# Mutating a nanobody against a DUF2591 domain-containing protein

The target, a DUF2591 domain-containing protein from Pseudomonadota: MTRMIEVKVAELSGRALDWAVDAVVSGRPLEVRHHKSGNGEWAFFHEDIPYQQGPAPYSTDWAKGGPLIQKYRISVTGPGHSLGFWSAHMLGSEVMSSCQGLNALQAACRRLVYERLGDTVSVPAELVGGGV

The starting nanobody (VHH): QVQLQESGGGVVGPGGSLRLACAFSGRIDSNYVIAWFRQTPGEERDFVAAISLSDGDTSYGDFVEGRFTITRDNAKNTVNLQMNFLKPEDTADYYCAAIKFGTGDESYPYWGQGTQVTVSS

Folding the sequences together gives this model.
């Protein structure tokens, strides 16, 4: 079992954000375990079933992340807002908060995770950029 | 506390280049975005460019049109804005900002003091 670290959803990026999105869309968070076969330090598992590549790149690949915007009715506001960043909302939600990002997919993915998992999320420490 | 210091401003002819630097210090971790804004007197601030300290993702204002490049130097805690093909319209005070995104509309920017860029014929 890998170590888990608590991260604010507004700060999630890269593989950690994609992992959290996958947990939301699949309903079953991937586990990260050290791989015994020596082809890497860790691998993704779900109920002892290995996942070869881990979570889909929702936050960086439009083919993977774009459909989530429509499916979850995520409203996205482009650059030209007060700070020139992308913002995402869910107008049908009881929570009126938005999430920001440097691009539309990042903002949308953060907002979806915020909607379903709240302000913070526990993520495998090995997925957090810049170390842990 | 977060501290930002801009440098590299000056006077240049049209088509020229300048390189701005933003040195940052204090309680800045990898969750910050470092951004450049510009402002002319009586106008609102315009977004120029941003770079995420967590993953290096960048974003540019529409008027940049490929003329500026934002980069970071983690060893020196600086973010640089290379400005090429400068036009008189680029004349402004340029401000560095450190921004940590929150939930909701709460952005908590720390601002530098600004550096003047003048593009004159």
């Amino acid at each position: 079992m890998t170590r888990m670290i608590e991260v604010k959803v507004a700060e999630l990026s890269g593989r950690a954000l994609d992992w959290a999105v996958d947990a939301v869309v699949s309903g079953r968070p991937l586990e990260v375990r050290h791989h015994k076969s020596g082809n890497g330090e860790w691998a993704f598992f779900h109920e002892d079933i290995p996942y070869q590549q881990g979570p889909a790149p929702y936050s960086t690949d439009w083919a993977k992340g774009g459909p989530l915007i429509q499916k979850y009715r995520i409203s996205v506001t482009g650059p030209g807002h007060s700070l020139g960043f992308w913002s995402a909302h869910m107008l049908g939600s009881e929570v009126m908060s938005s999430c920001q990002g440097l691009n539309a997919l990042q903002a949308a993915c953060r907002r979806l995770v915020y909607e379903r998992l709240g302000d913070t999320v526990s993520v495998p420490a090995e997925l957090v950029g810049g170390g842990v | 506390q977060v501290q930002l210091q801009e440098s590299g401003g000056g006077v240049v002819g049209p088509g020229g280049s300048l390189r701005l630097a933003c040195a940052f210090s204090g309680r800045i971790d990898s969750n910050y975005v470092i951004a450049w804004f510009r402002q002319t007197p009586g106008e609102e601030r315009d977004f120029v460019a941003a770079i995420s300290l967590s993953d290096g993702d960048t974003s540019y204002g529409d008027f940049v049109e490929g003329r500026f490049t934002i980069t970071r130097d983690n060893a020196k805690n600086t973010v640089n804005l290379q400005m090429n093909f400068l036009k008189p319209e680029d004349t402004a005070d340029y401000y560095c900002a450190a921004i940590k995104f929150g939930t909701g509309d709460e952005s908590y920017p720390y601002w530098g003091q600004g550096t003047q860029v003048t593009v004159s014929s």

The site spans the target's helical residues A10, E11 and Y114, a strand around Q100, and loop residues including L83, F85, S98 and L102. Both chains are numbered sequentially, without an antibody numbering scheme.

All structures and effects on binding here come from a prediction model, not from experiments. Each candidate is compared with its parent, the best design so far. Mutations are always in the nanobody.

## I99V and T103K

What happens when CDR3 takes I99V and T103K?

The predicted effect is neutral, and neither is kept. Valine still rests against the target's F85, while lysine trades threonine's contact with target Y114 for one with D119, without forming a salt bridge.

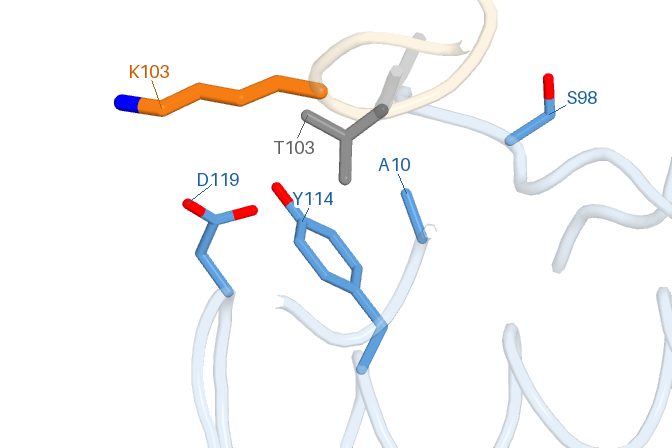
T103K near target Y114 and D119, with the old side chain gray, the new one orange and target residues blue. Only one of the repeated predictions is pictured each time, with dashes for its possible hydrogen bonds; only those that persist from model to model count as bonds in the text.

## F101L

How does F101L, in CDR3, fare?

It is a poorer predicted binder and is dropped. The phenylalanine lies against the target's F85, Q100 and G101. With leucine the model cannot place the nanobody reliably, which suggests that the broad, flat ring helps seat the loop.

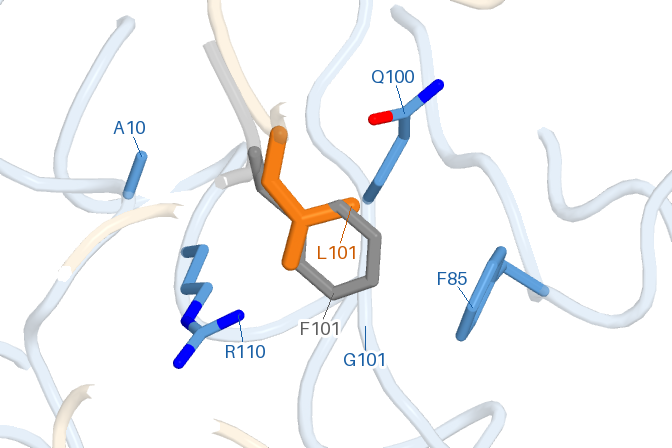
F101L beside target F85, Q100 and G101.

## S54G and T103I

What comes of pairing S54G in CDR2 with T103I in CDR3?

The pair outperforms the parent in silico, and both are carried forward. Position 54 stays peripheral, grazing target S13 and now V132. Isoleucine keeps the contact with target Y114 and adds A10, plausibly suiting these nonpolar surfaces better than threonine does. Neither mutation can be credited separately.

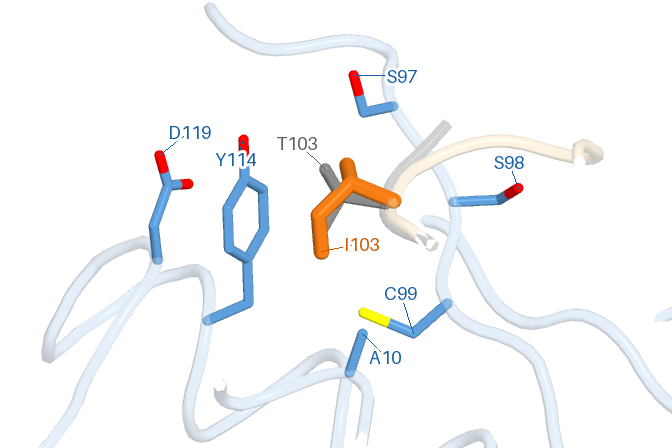
T103I near target A10 and Y114.

## G104Y

What does G104Y do in CDR3?

The predicted effect is strongly negative, so glycine stays. Its backbone hydrogen-bonds to the backbone of target S98, a close approach that may leave little room for a side chain. The tyrosine candidate has no dependable docking position.

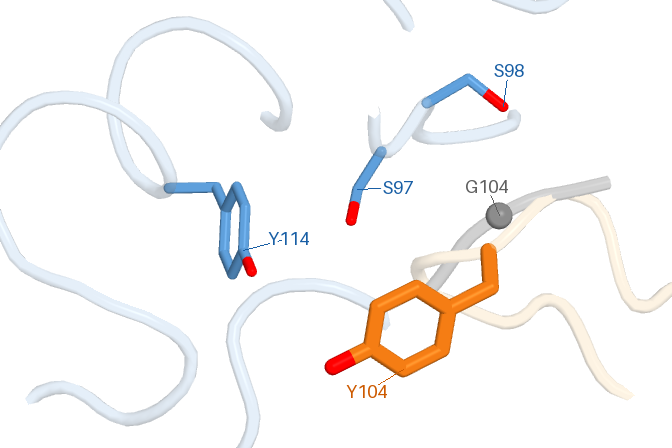
G104Y beside target S97, S98 and Y114.

## S30R and G102L

How do S30R in CDR1 and G102L in CDR3 compare with the parent?

Together they score below it and are discarded. Arginine only brushes target V128 and G129, and leucine skims A10 and S98, so both remain as marginal as the residues they replace. Meanwhile, framework F47 loses the target's L83 and G84. Which mutation is responsible is unclear.

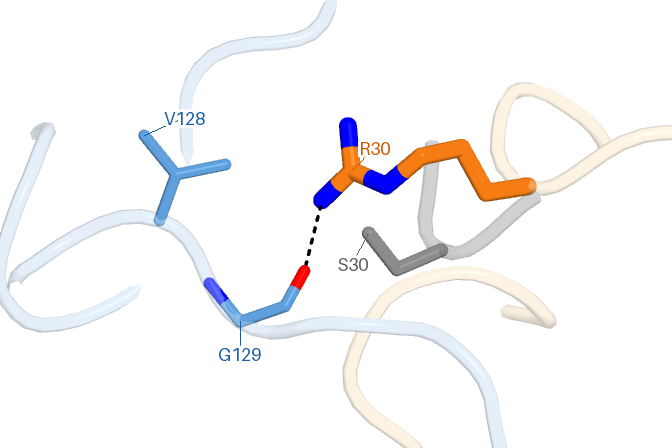
S30R near target V128 and G129.

## K100Y

What follows from K100Y in CDR3?

This candidate is less likely to bind, by the model, and is set aside. The lysine lies along the target's E11 and forms a salt bridge with it. Tyrosine cannot supply that positive charge, a likely reason for the decline, though its placement is too uncertain to read.

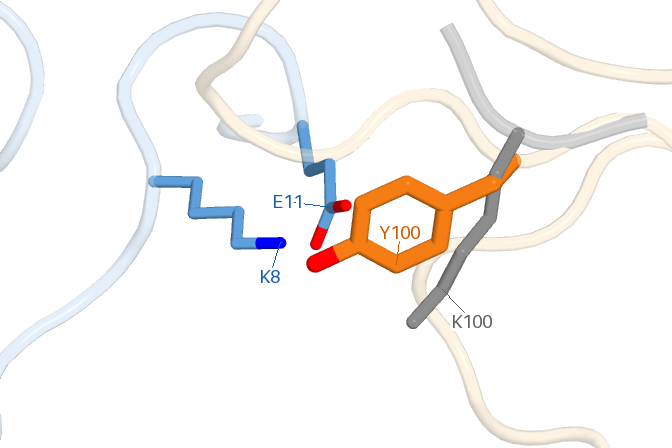
K100Y near target K8 and E11, with the variant laid onto the earlier design's pose.

## I51F and I103F

What if I51F in CDR2 accompanies I103F in CDR3?

The candidate scores far below the parent, and both isoleucines remain. I51 hardly reaches target L102, whereas I103 nestles against A10 and Y114. Either ring might be too bulky, but the model offers no trustworthy arrangement to show which.

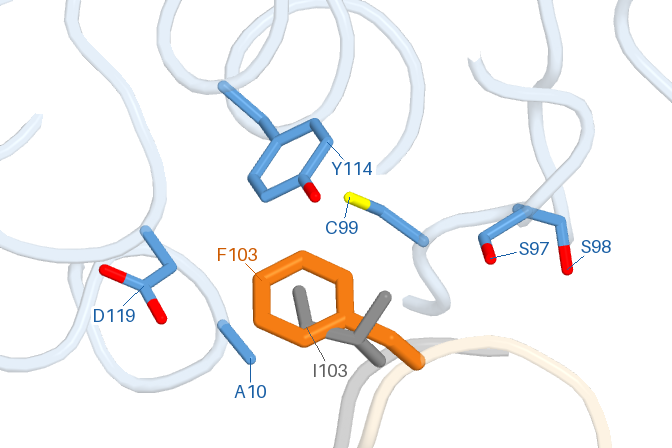
I103F near target A10 and Y114.

## K100H

How does K100H affect the predicted interface?

It underperforms in silico, so lysine is retained. Histidine, shorter and mostly uncharged at neutral pH, merely grazes target E11, and the salt bridge disappears. The nanobody's D105 also loses hydrogen bonds to target S87 and S98. As with tyrosine, the result suggests that E11 favors a long, positive partner.

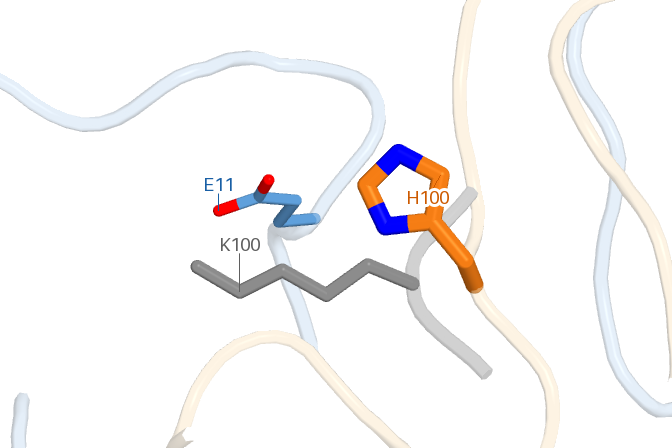
K100H beside target E11.

## S59A

What does S59A do in CDR2?

The candidate scores level with the parent, which stays. Serine lightly touches target G84 and L102, while alanine sits more snugly against L102. Other contacts come and go, and the hydroxyl appears dispensable.

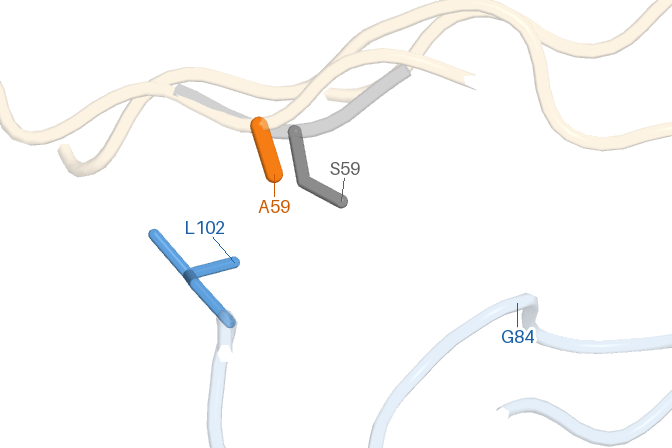
S59A near target G84 and L102.

## I99M

Where does I99M, in CDR3, leave the design?

It is a better predicted binder and becomes the parent. Both residues contact target F85, but flexible, unbranched methionine may fit the ring more comfortably. The nanobody also gains hydrogen bonds from the backbone of F47 to target H81 and from that of G102 to target Q100, while D105 loses its bonds to target S87 and S98.

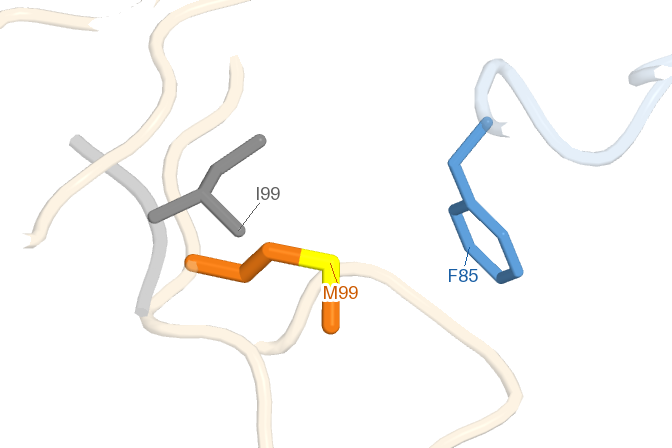
I99M beside target F85.

## S59L and F101S

What results from combining S59L with F101S?

The predicted effect is sharply negative, and neither is adopted. In the parent, S59 meets target L102 and F101 covers target F85, Q100 and G101. No credible complex emerges for the candidate. Losing the ring is a plausible cause, though the larger leucine could also contribute.

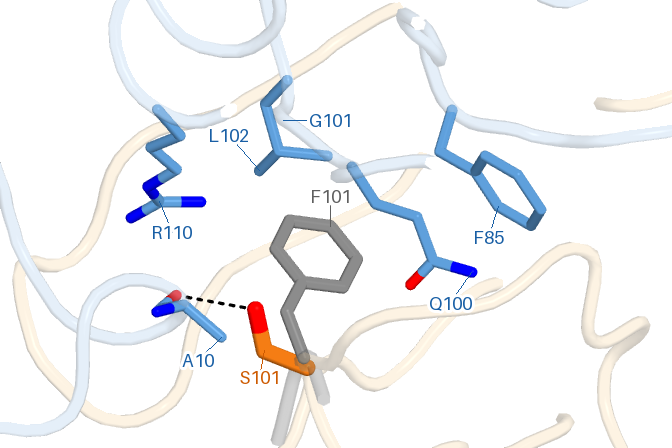
F101S near target F85, Q100, G101 and L102.

## G104Y with M99 in place

How does G104Y fare on the current parent?

It again scores far below its parent and is rejected. Glycine's backbone pairing with target S98 gives way to an unresolved placement, supporting the idea that this spot is too tight for a ring.

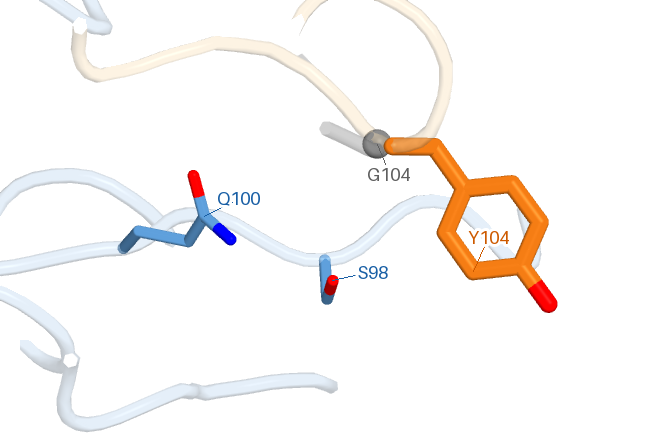
G104Y beside target S98 and Q100.

## F101L with M99 in place

And how does F101L fare on this parent?

It underperforms in silico, so phenylalanine stays. This time leucine visibly reaches the same target residues, F85, Q100 and G101, plus L102. However, the nanobody's K100 loses contact with target E11, and its Y108 with target F85. Touching the same neighbors apparently does not replace an aromatic surface.

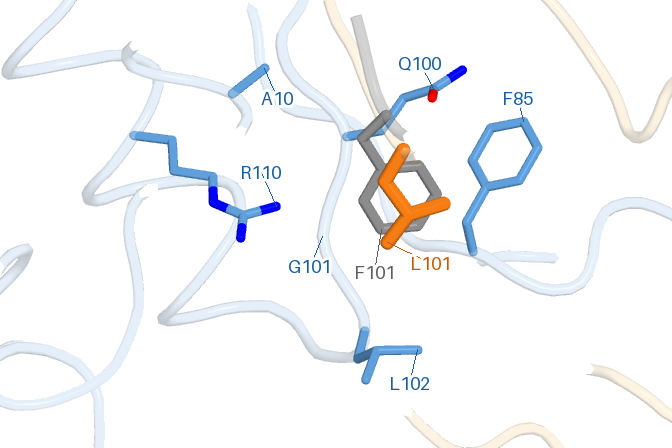
F101L among target F85, Q100, G101 and L102.

## D55Y and G104Q

What happens with D55Y in CDR2 and G104Q in CDR3?

The candidate is much less likely to bind, by the model, and is dropped. Where aspartate only brushes target S13, tyrosine spreads over E11, L12, S13 and V128. Yet position 104 exchanges its backbone pairing with target S98 for a backbone hydrogen bond to Q100, and the nanobody's K100 leaves target E11. The G104Y results make glycine's loss the likelier cause, though it is not isolated here.

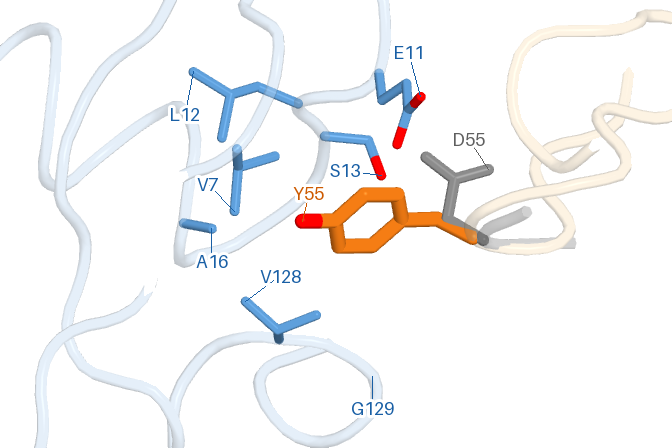
D55Y near target E11, L12, S13 and V128, with the old binder laid onto the new pose.

## E106V

What does E106V do in CDR3?

Its predicted effect is positive, and it joins the parent. Glutamate scarcely reaches target L83 and F85, whereas valine settles against F85 and Q100. A compact nonpolar side chain probably suits this greasy patch better than a charge. The nanobody's K100 also regains its salt bridge with target E11.

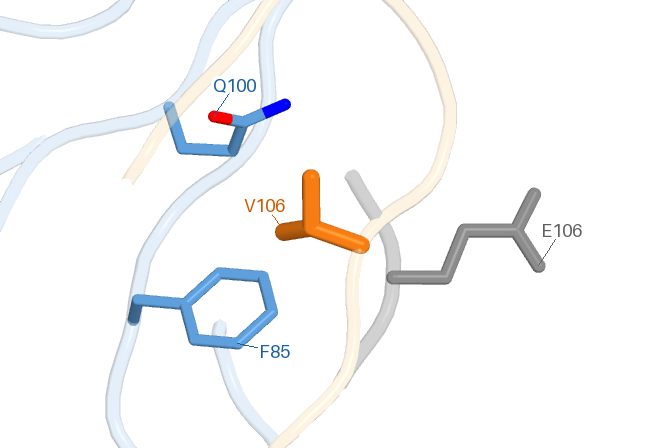
E106V beside target F85 and Q100.

## N31S and F101Y

How does N31S in CDR1 combine with F101Y?

The pair scores about the same as the parent and is not kept. Serine still touches target E11 but lacks asparagine's hydrogen bond. Tyrosine retains target Q100 and exchanges F85, G101 and L102 for A10 and R110. Another aromatic ring seems tolerable, although the mutations could offset each other.

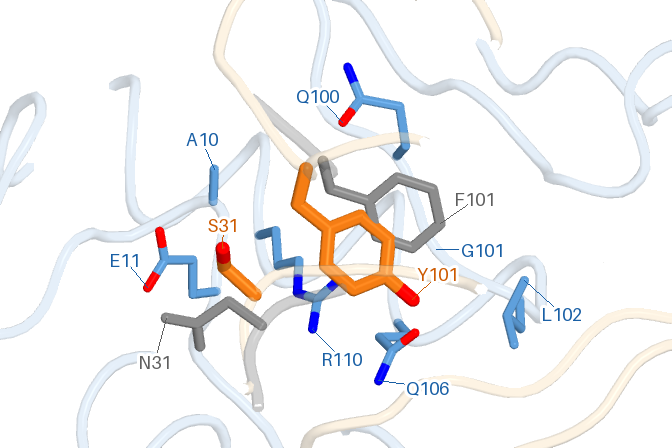
F101Y and N31S near target A10, E11, Q100 and R110.

## The resulting design

The best design overall carries S54G, I99M, T103I and E106V. It is a far better predicted binder than the starting nanobody, with moderate confidence in the modelled interface.

Its sequence: QVQLQESGGGVVGPGGSLRLACAFSGRIDSNYVIAWFRQTPGEERDFVAAISLGDGDTSYGDFVEGRFTITRDNAKNTVNLQMNFLKPEDTADYYCAAMKFGIGDVSYPYWGQGTQVTVSS

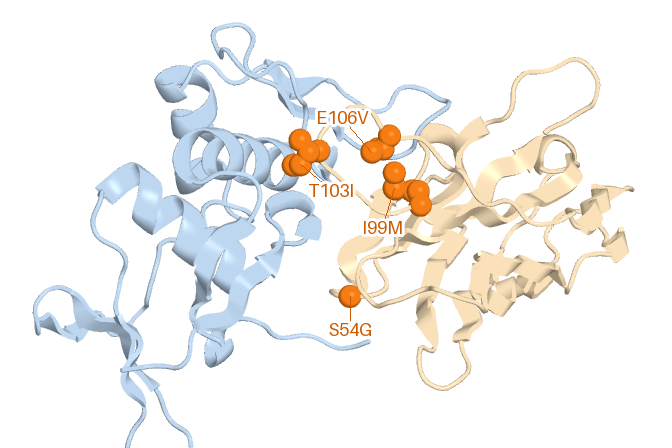
The whole final complex, with the target pale blue, the nanobody pale orange and side chains that differ from the start as orange spheres.

## What this target wants from a binder

The predictions favor a nonpolar CDR3 cluster around the target's F85: methionine at 99, an aromatic ring at 101 and valine at 106, supported by Y108. They also favor lysine at 100, facing target E11, and glycine at 104, whose backbone pairs with target S98. Isoleucine at 103 appears to suit target Y114, though it is only tested alongside S54G. Around this core, the nanobody's N31 meets target E11, F47 meets H81 and G84, and D57 and S59 flank L102, with alanine also tolerated at 59.

The predictions argue against adding bulk at 104, removing the charge at 100 or losing the ring at 101. Larger side chains at 30, 51, 55, 59 and 102, and phenylalanine at 103, appear only in pairs that score lower, so their individual effects remain uncertain.